The target is large ribosomal subunit protein uL22, from unclassified Spirochaetota.

Target sequence: MEAKAIGKYFRISAMKLRKVINLIREMSVSDALAILKVMPNKGARIAFKVIHSARANFKDVNREVSADGLVIKSICADEAPVLKRFLPRARGRADMMRKQNAHLTVVVALPAPEEKK

Starting binder sequence: MKRFLRAARKLLRRARRHHKRAKKRFAAAPSPDSPAGIAAMNHIKFAELMMKIIPRYIRRVKRAGSEAVLREVSRKLRNLEGLVRLAFGDSD

A model of the two together, with the target as the first chain:
Amino acid sequence: MEAKAIGKYFRISAMKLRKVINLIREMSVSDALAILKVMPNKGARIAFKVIHSARANFKDVNREVSADGLVIKSICADEAPVLKRFLPRARGRADMMRKQNAHLTVVVALPAPEEKK
Amino acid sequence: MKRFLRAARKLLRRARRHHKRAKKRFAAAPSPDSPAGIAAMNHIKFAELMMKIIPRYIRRVKRAGSEAVLREVSRKLRNLEGLVRLAFGDSD
Repeated sequence: MEAKAIGKYFRISAMKLRKVINLIREMSVSDALAILKVMPNKGARIAFKVIHSARANFKDVNREVSADGLVIKSICADEAPVLKRFLPRARGRADMMRKQNAHLTVVVALPAPEEKK
Repeated sequence: MKRFLRAARKLLRRARRHHKRAKKRFAAAPSPDSPAGIAAMNHIKFAELMMKIIPRYIRRVKRAGSEAVLREVSRKLRNLEGLVRLAFGDSD
């Protein structure tokens, strides 16, 4: 049993987002959400949003199953194409910058039963 | 196993020190909803999470006693140390 969520076109570089998500891989969803909620970091806020959505998707499909045991099975950031925006044509030609964007994909799953004895 | 327990206990002590320091900063803030108060409260909550999670990792390693579990949890502990550094910086 697993569920997935994808967030697209977040205004953050994939590299910046990876600094956060690399540290929460394999972590329980409840621990990850609690930690990300209190971190003063844009990547943490983005990761929180998508992980929270993946958990909600799991609950929607598996209403009779507790989400308390969910772990992060997969979490990947990909570079997104630069979004085209209407920019002011006045001053600031040197300030016209491409905004780096990232897609974040999260898969949450119940862990396999442990037989360690 | 001994190296894991030493590292885990060291990180737990760091979390406890950060918790104490964050509580002092919160008390010293102009108000709870000032930028300083909010930052300090978030650090308090982060440290409290570490003080909950790290003992859980220690118990899991001791209970399982297997090298596979030790390797898994050691990797998770290193990740947790990275989160502590991201949240508090490199200070002890």

All structures and binding effects here come from computation, and none has been measured.

Are the swaps R56M and L80E bad news for the starting minibinder, our first reference? Yes, predicted binding suffers badly. Binder R56 forms a salt bridge with target D31, and binder L80 grazes target M27 and I35. Methionine cannot keep that bridge, and glutamate puts a charge beside greasy side chains. Either could be responsible, and the variant cannot be placed reliably on the target.

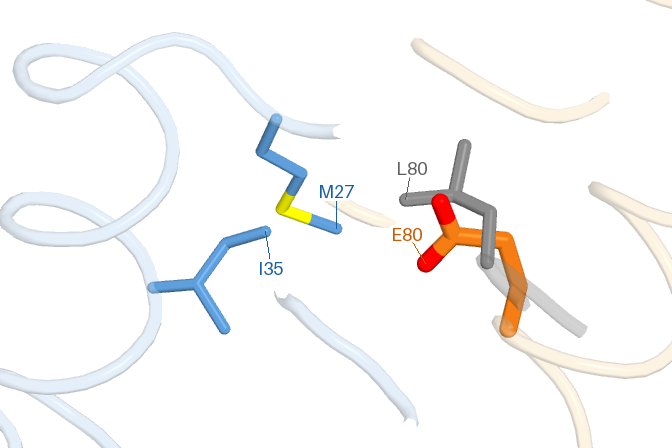
L80E beside target M27 and I35, with the old side chain in gray, the new one in orange and target residues in blue. Throughout, dashed lines are the polar contacts of just the one model drawn; the discussion ignores those that don't recur across predictions.

How does a design with N79D and L83F compare with the reference? It is predicted to underperform. The binder shifts its pose, and position 79 trades contact with target L23 for a salt bridge with target K19. Binder L83 nestles among target L23, I24, I35 and M39, whereas phenylalanine reaches only L23 and M39. The new bridge apparently cannot offset the rearrangement.

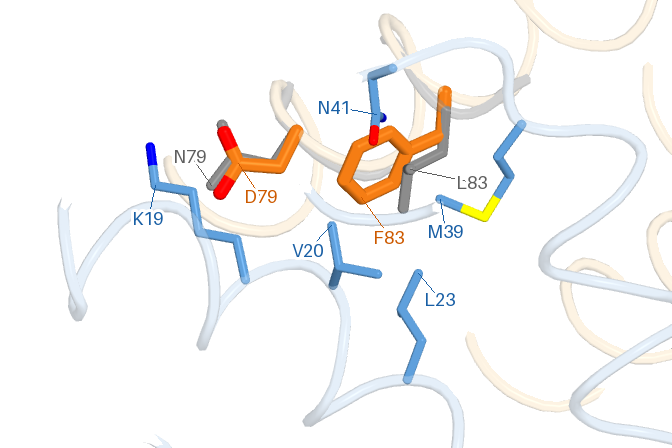
L83F and N79D near target K19, L23 and M39, with the old binder laid onto the new pose.

Does the N42V and L83F design retain, exceed or fall short of the reference's binding? It is predicted to fall far short. Binder N42 originally rests on target V38 and L83 fills the hydrophobic patch, but the variant finds no convincing way to dock. A second setback with phenylalanine suggests the ring fits poorly, though L83F is not tested alone.

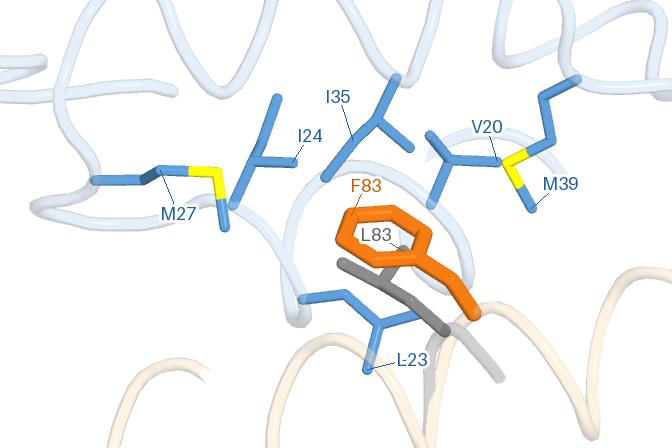
L83F among target L23, I24, I35 and M39.

Is the R56K and A64V design predicted to bind more strongly? No, its computed binding is weaker. Lysine keeps the salt bridge with target D31, while valine gives up alanine's faint touch on target K116. Arginine may make the better bridge, or position 64 may dislike the change; the pair cannot tell us which.

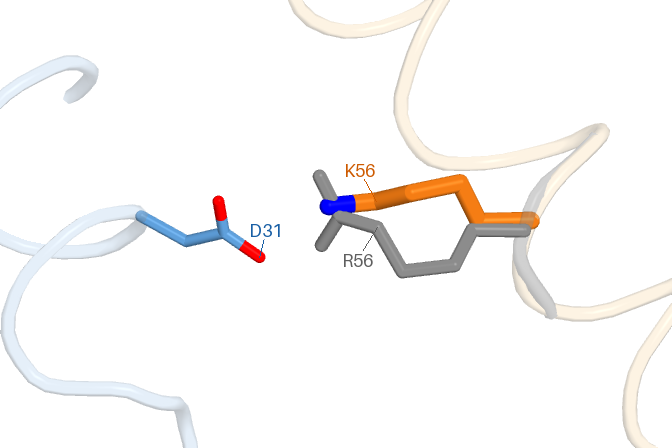
R56K beside target D31.

Is binding preserved, improved or reduced following K45H and G82R? Sharply reduced, according to the prediction. Histidine rests on target V38 as lysine does, and arginine makes fuller contact with target L23 than glycine. Elsewhere, however, binder K76 loses its contact with target E26, so the added bulk may disturb how the third helix sits.

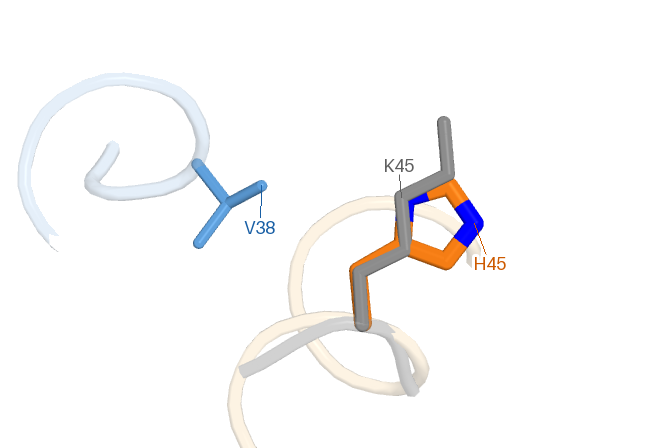
K45H beside target V38.

Would the K76R and L83A design be expected to bind more weakly than the reference, or more strongly? Much more weakly, as modelled, and no dependable pose emerges. Binder K76 lies against target E26, and arginine retains its charge. Alanine is too short to span target L23, I24, I35 and M39 as leucine does, which makes L83A the likelier cause, though unproven.

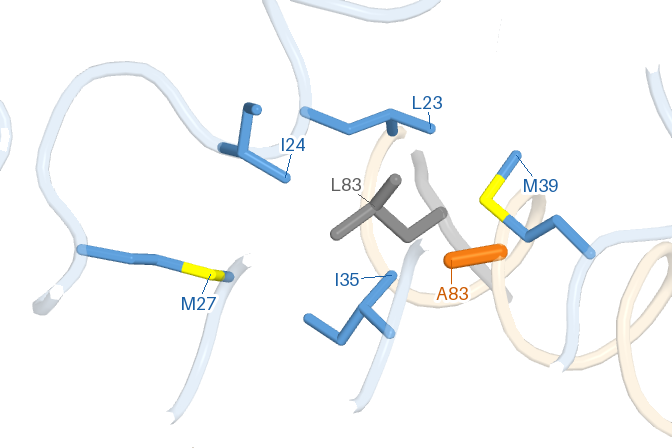
L83A among target L23, I24, I35 and M39.

Do L49Y and S66D spell trouble for binding? Yes, predicted binding drops steeply. Tyrosine keeps leucine's contacts with target A34 and I35, and binder loop position 66 has no lasting target contact either way. But binder I53 parts from target D31 and I35, and binder K76 from target E26. The larger ring may prop the surfaces apart.

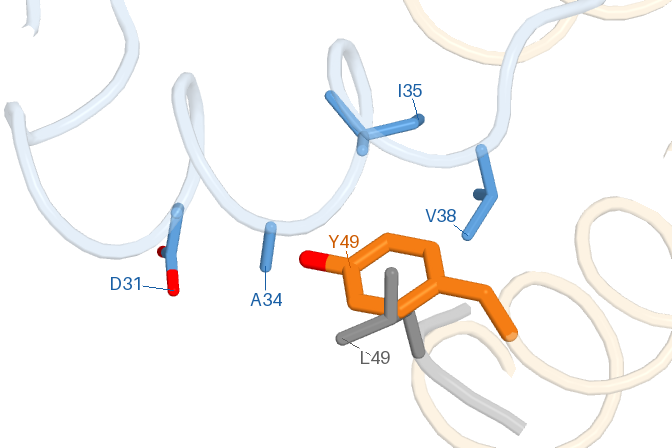
L49Y near target D31, A34, I35 and V38.

How does R56Y measure up against the reference? It is expected to do far worse. The salt bridge with target D31 disappears, and tyrosine finds no steady partner. Binder I53 also leaves target D31 and I35, and binder K76 leaves target E26. Since this swap stands alone, it suggests that R56 helps hold the wider interface in place.

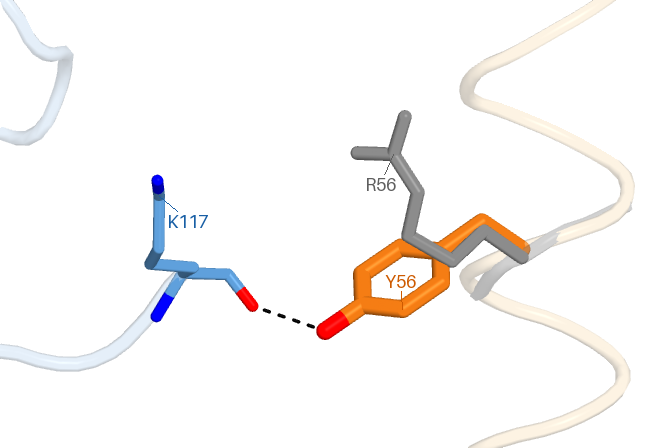
R56Y with target K117, the old binder laid onto the new pose.

Does the K45I and N79R design match, exceed or fall short of the reference? It is predicted to exceed it. Isoleucine offers target V38 a wholly hydrophobic partner in place of lysine. Arginine keeps asparagine's contact with target L23 and adds a hydrogen bond to the backbone of target R25 and a salt bridge with target E26. These gains plausibly outweigh binder I53 slipping off target I35, though neither swap can claim the credit alone. Both enter the new reference.

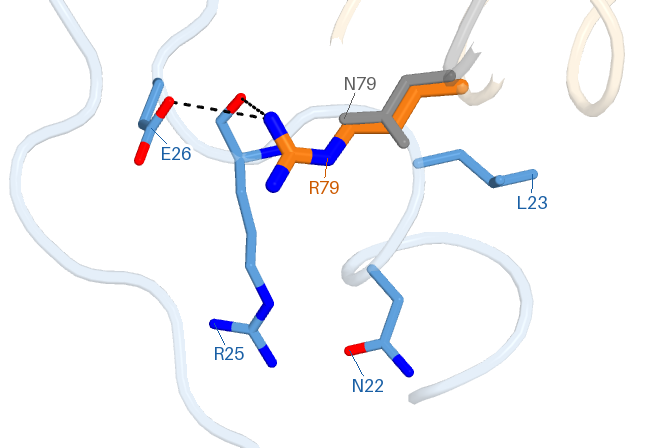
N79R near target N22, L23, R25 and E26.

Is the F46V design expected to bind more tightly? No, it is predicted to bind more weakly. Binder F46 covers target I35, V38 and M39, while valine only brushes V38. Binder L83 also loses target I35. Valine seems too small to cover this hydrophobic surface.

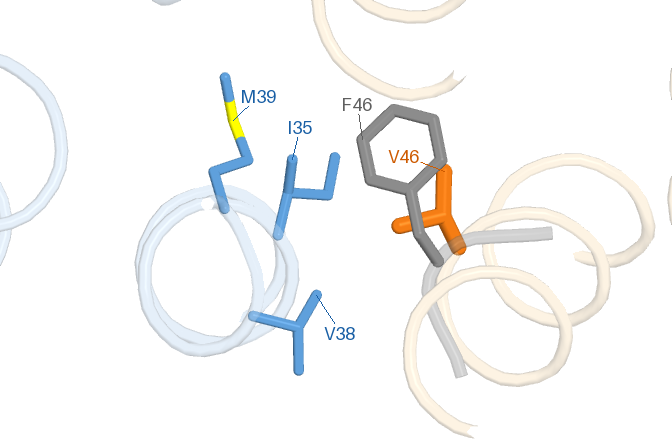
F46V near target I35, V38 and M39.

Do N42D and F46L preserve, improve or reduce binding? They roughly preserve it, by prediction. Aspartate rests on target V38 as asparagine does. Leucine loses target M39 but holds I35 and V38, apparently reaching far enough where valine does not. Neither swap is carried forward.

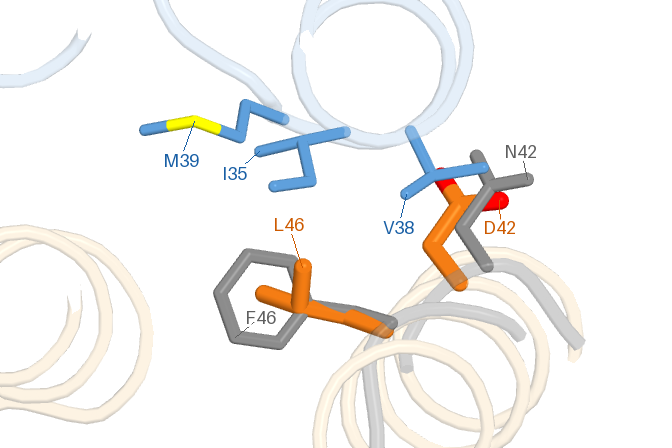
F46L and N42D near target I35, V38 and M39.

Would K76L make predicted binding weaker or stronger than the reference's? Stronger, as computed. In the reference, binder K76 now only skims target E26, whereas leucine settles against both E26 and M27. With binder R75 and R79 already placed to pair with that glutamate, hydrophobic contact seems more useful here than another positive charge. K76L joins the reference.

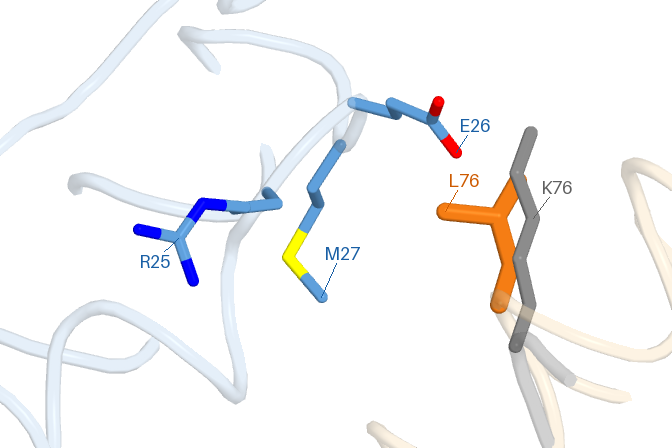
K76L near target R25, E26 and M27.

Is R63K bad news for binding? No, the prediction is neutral. Neither arginine nor lysine makes steady target contact from this spot on the binder's second helix, and the charge is unchanged. The reference keeps R63.

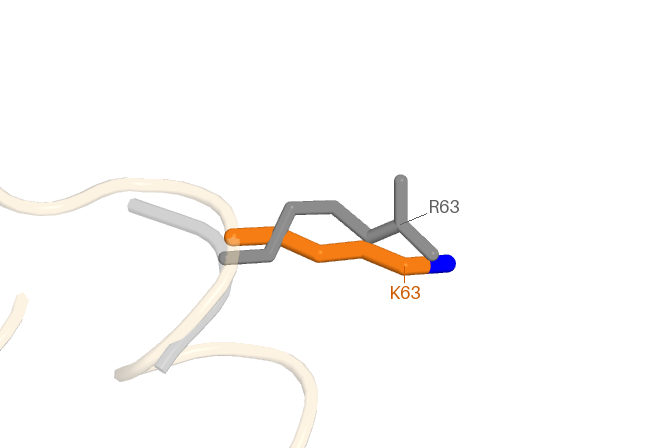
R63K, with no target residue close enough to be drawn.

How does A64S fare against the reference? It is predicted to underperform by a wide margin. Neither alanine nor serine touches the target consistently here, so the contacts do not explain the result. Serine is less favorable in helices and might unsettle the end of the binder's second helix, but that is conjecture.

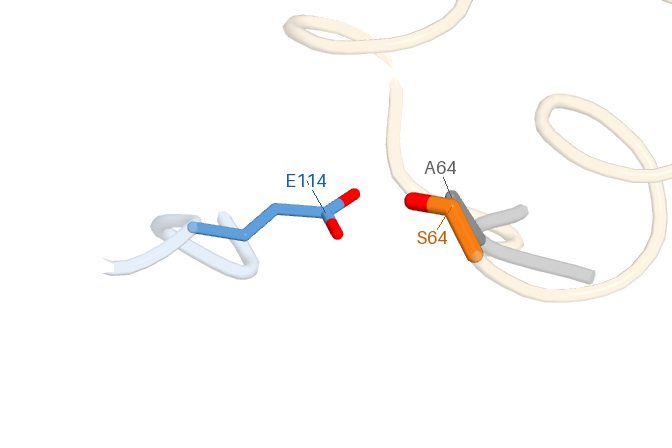
A64S near target E114.

Does the I53H and Y57F design retain, surpass or fall short of the reference's binding? It is predicted to fall well short, with no trustworthy placement on the target. Binder I53 sits by target D31 and I35, and binder Y57 lightly touches target M27. A polar histidine ring may suit the surface of I35 poorly, although the loss of tyrosine's hydroxyl could also matter.

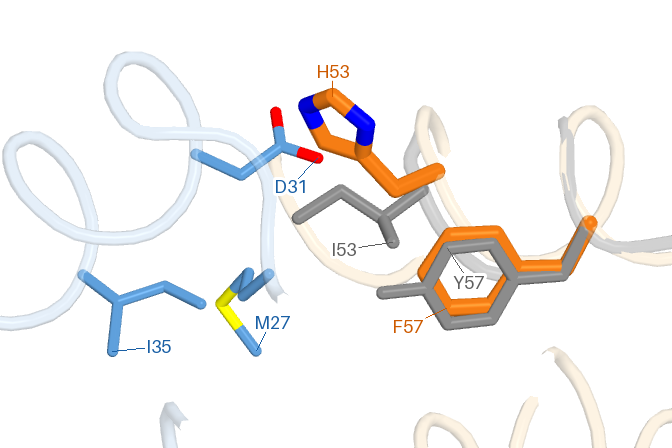
I53H and Y57F near target M27, D31 and I35, with the variant laid onto the earlier design's pose.

Is the L86K design predicted to bind more strongly? No, its modelled binding is far weaker, and its pose becomes uncertain. Binder L86 leans on target M39. Lysine would bring a positive charge to that hydrophobic contact and close to target K19, which probably accounts for the loss.

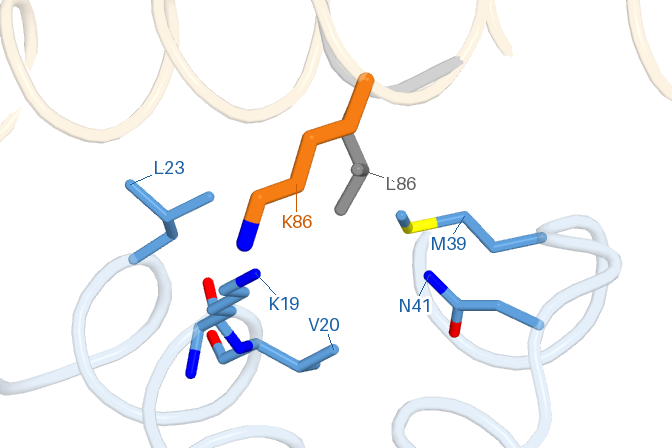
L86K near target K19, V20 and M39, with the variant laid onto the earlier design's pose.

Is binding preserved, improved or reduced after L86M and A87M? Improved, as modelled. Methionine at 86 keeps leucine's contact with target M39 and extends to target K19 and V20. At 87, where alanine has no steady contact, methionine reaches target M39 and P40. These flexible, uncharged side chains seem to widen the hydrophobic interface, though their separate shares are unknown. Both are carried into the reference.

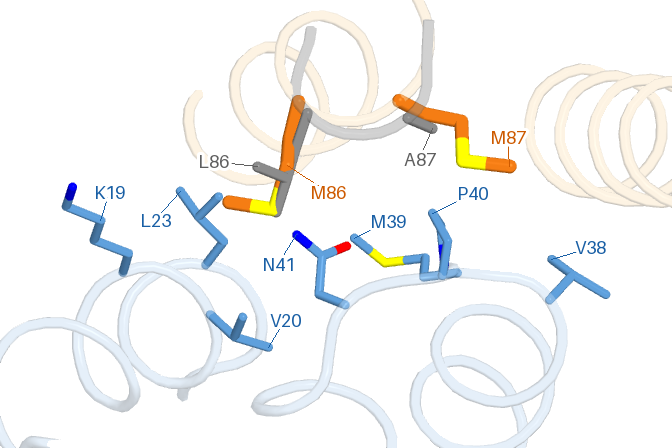
L86M and A87M near target K19, V20, M39 and P40.

Would the N42Y and Y57M design be expected to bind more weakly than the reference, or more strongly? Far more weakly, the prediction says. Tyrosine at 42 only grazes target V38, where asparagine rests snugly, and methionine at 57 loses the light touch on target M27. Binder R60 loses its salt bridge with target E114, and binder M86 leaves target K19. Binder E72 also moves away from the like charge of E114, but any relief seems too small to compensate. The reference stands.

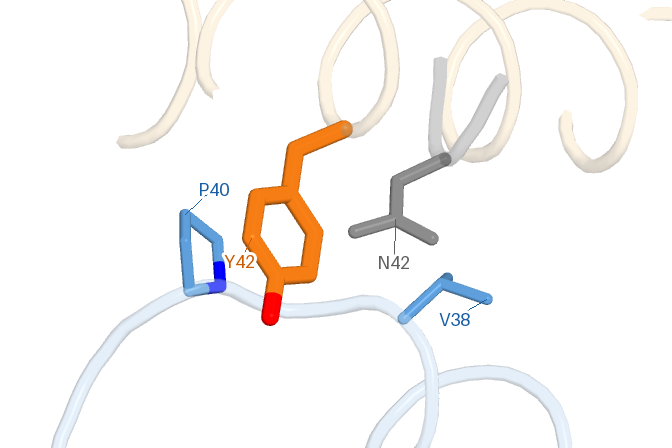
N42Y near target V38 and P40.

The best design overall carries K45I, K76L, N79R, L86M and A87M. It is predicted to bind far better than the starting binder, with a confidently modelled interface.

Final binder sequence: MKRFLRAARKLLRRARRHHKRAKKRFAAAPSPDSPAGIAAMNHIIFAELMMKIIPRYIRRVKRAGSEAVLREVSRLLRRLEGLVRMMFGDSD

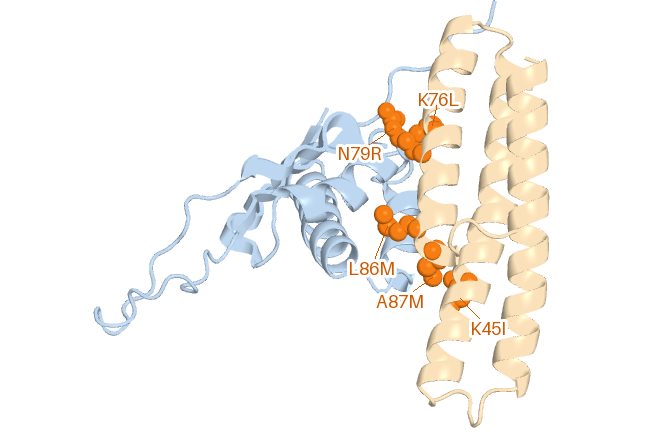
The whole final complex, with the target in pale blue, the binder in pale orange and the side chains that differ from the start as orange spheres.

What does this target want from a binder? The predictions favor well-fitted hydrophobic side chains from the second and third helices, covering target L23, I24, A34, I35, V38 and M39. Binder L83 sits at the center, supported by I45, L49, M50, I53 and a residue at 46 as large as leucine or phenylalanine. Leucine at 76 extends this surface to target M27, and methionines at 86 and 87 together extend it to target V20 and P40.

Around that patch, the favored designs pair arginines with the target's acidic residues: binder R56 with D31, R60 with E114, and R75 and R79 with E26. Binder R79 also hydrogen bonds to the target backbone.

The clearest swaps to avoid, each predicted to weaken binding on its own, are R56Y, F46V, L86K and the unexplained A64S. Paired swaps also argue, less directly, against shrinking or enlarging binder L83, placing rings at 42, 49 or 53, and putting a charge at 80.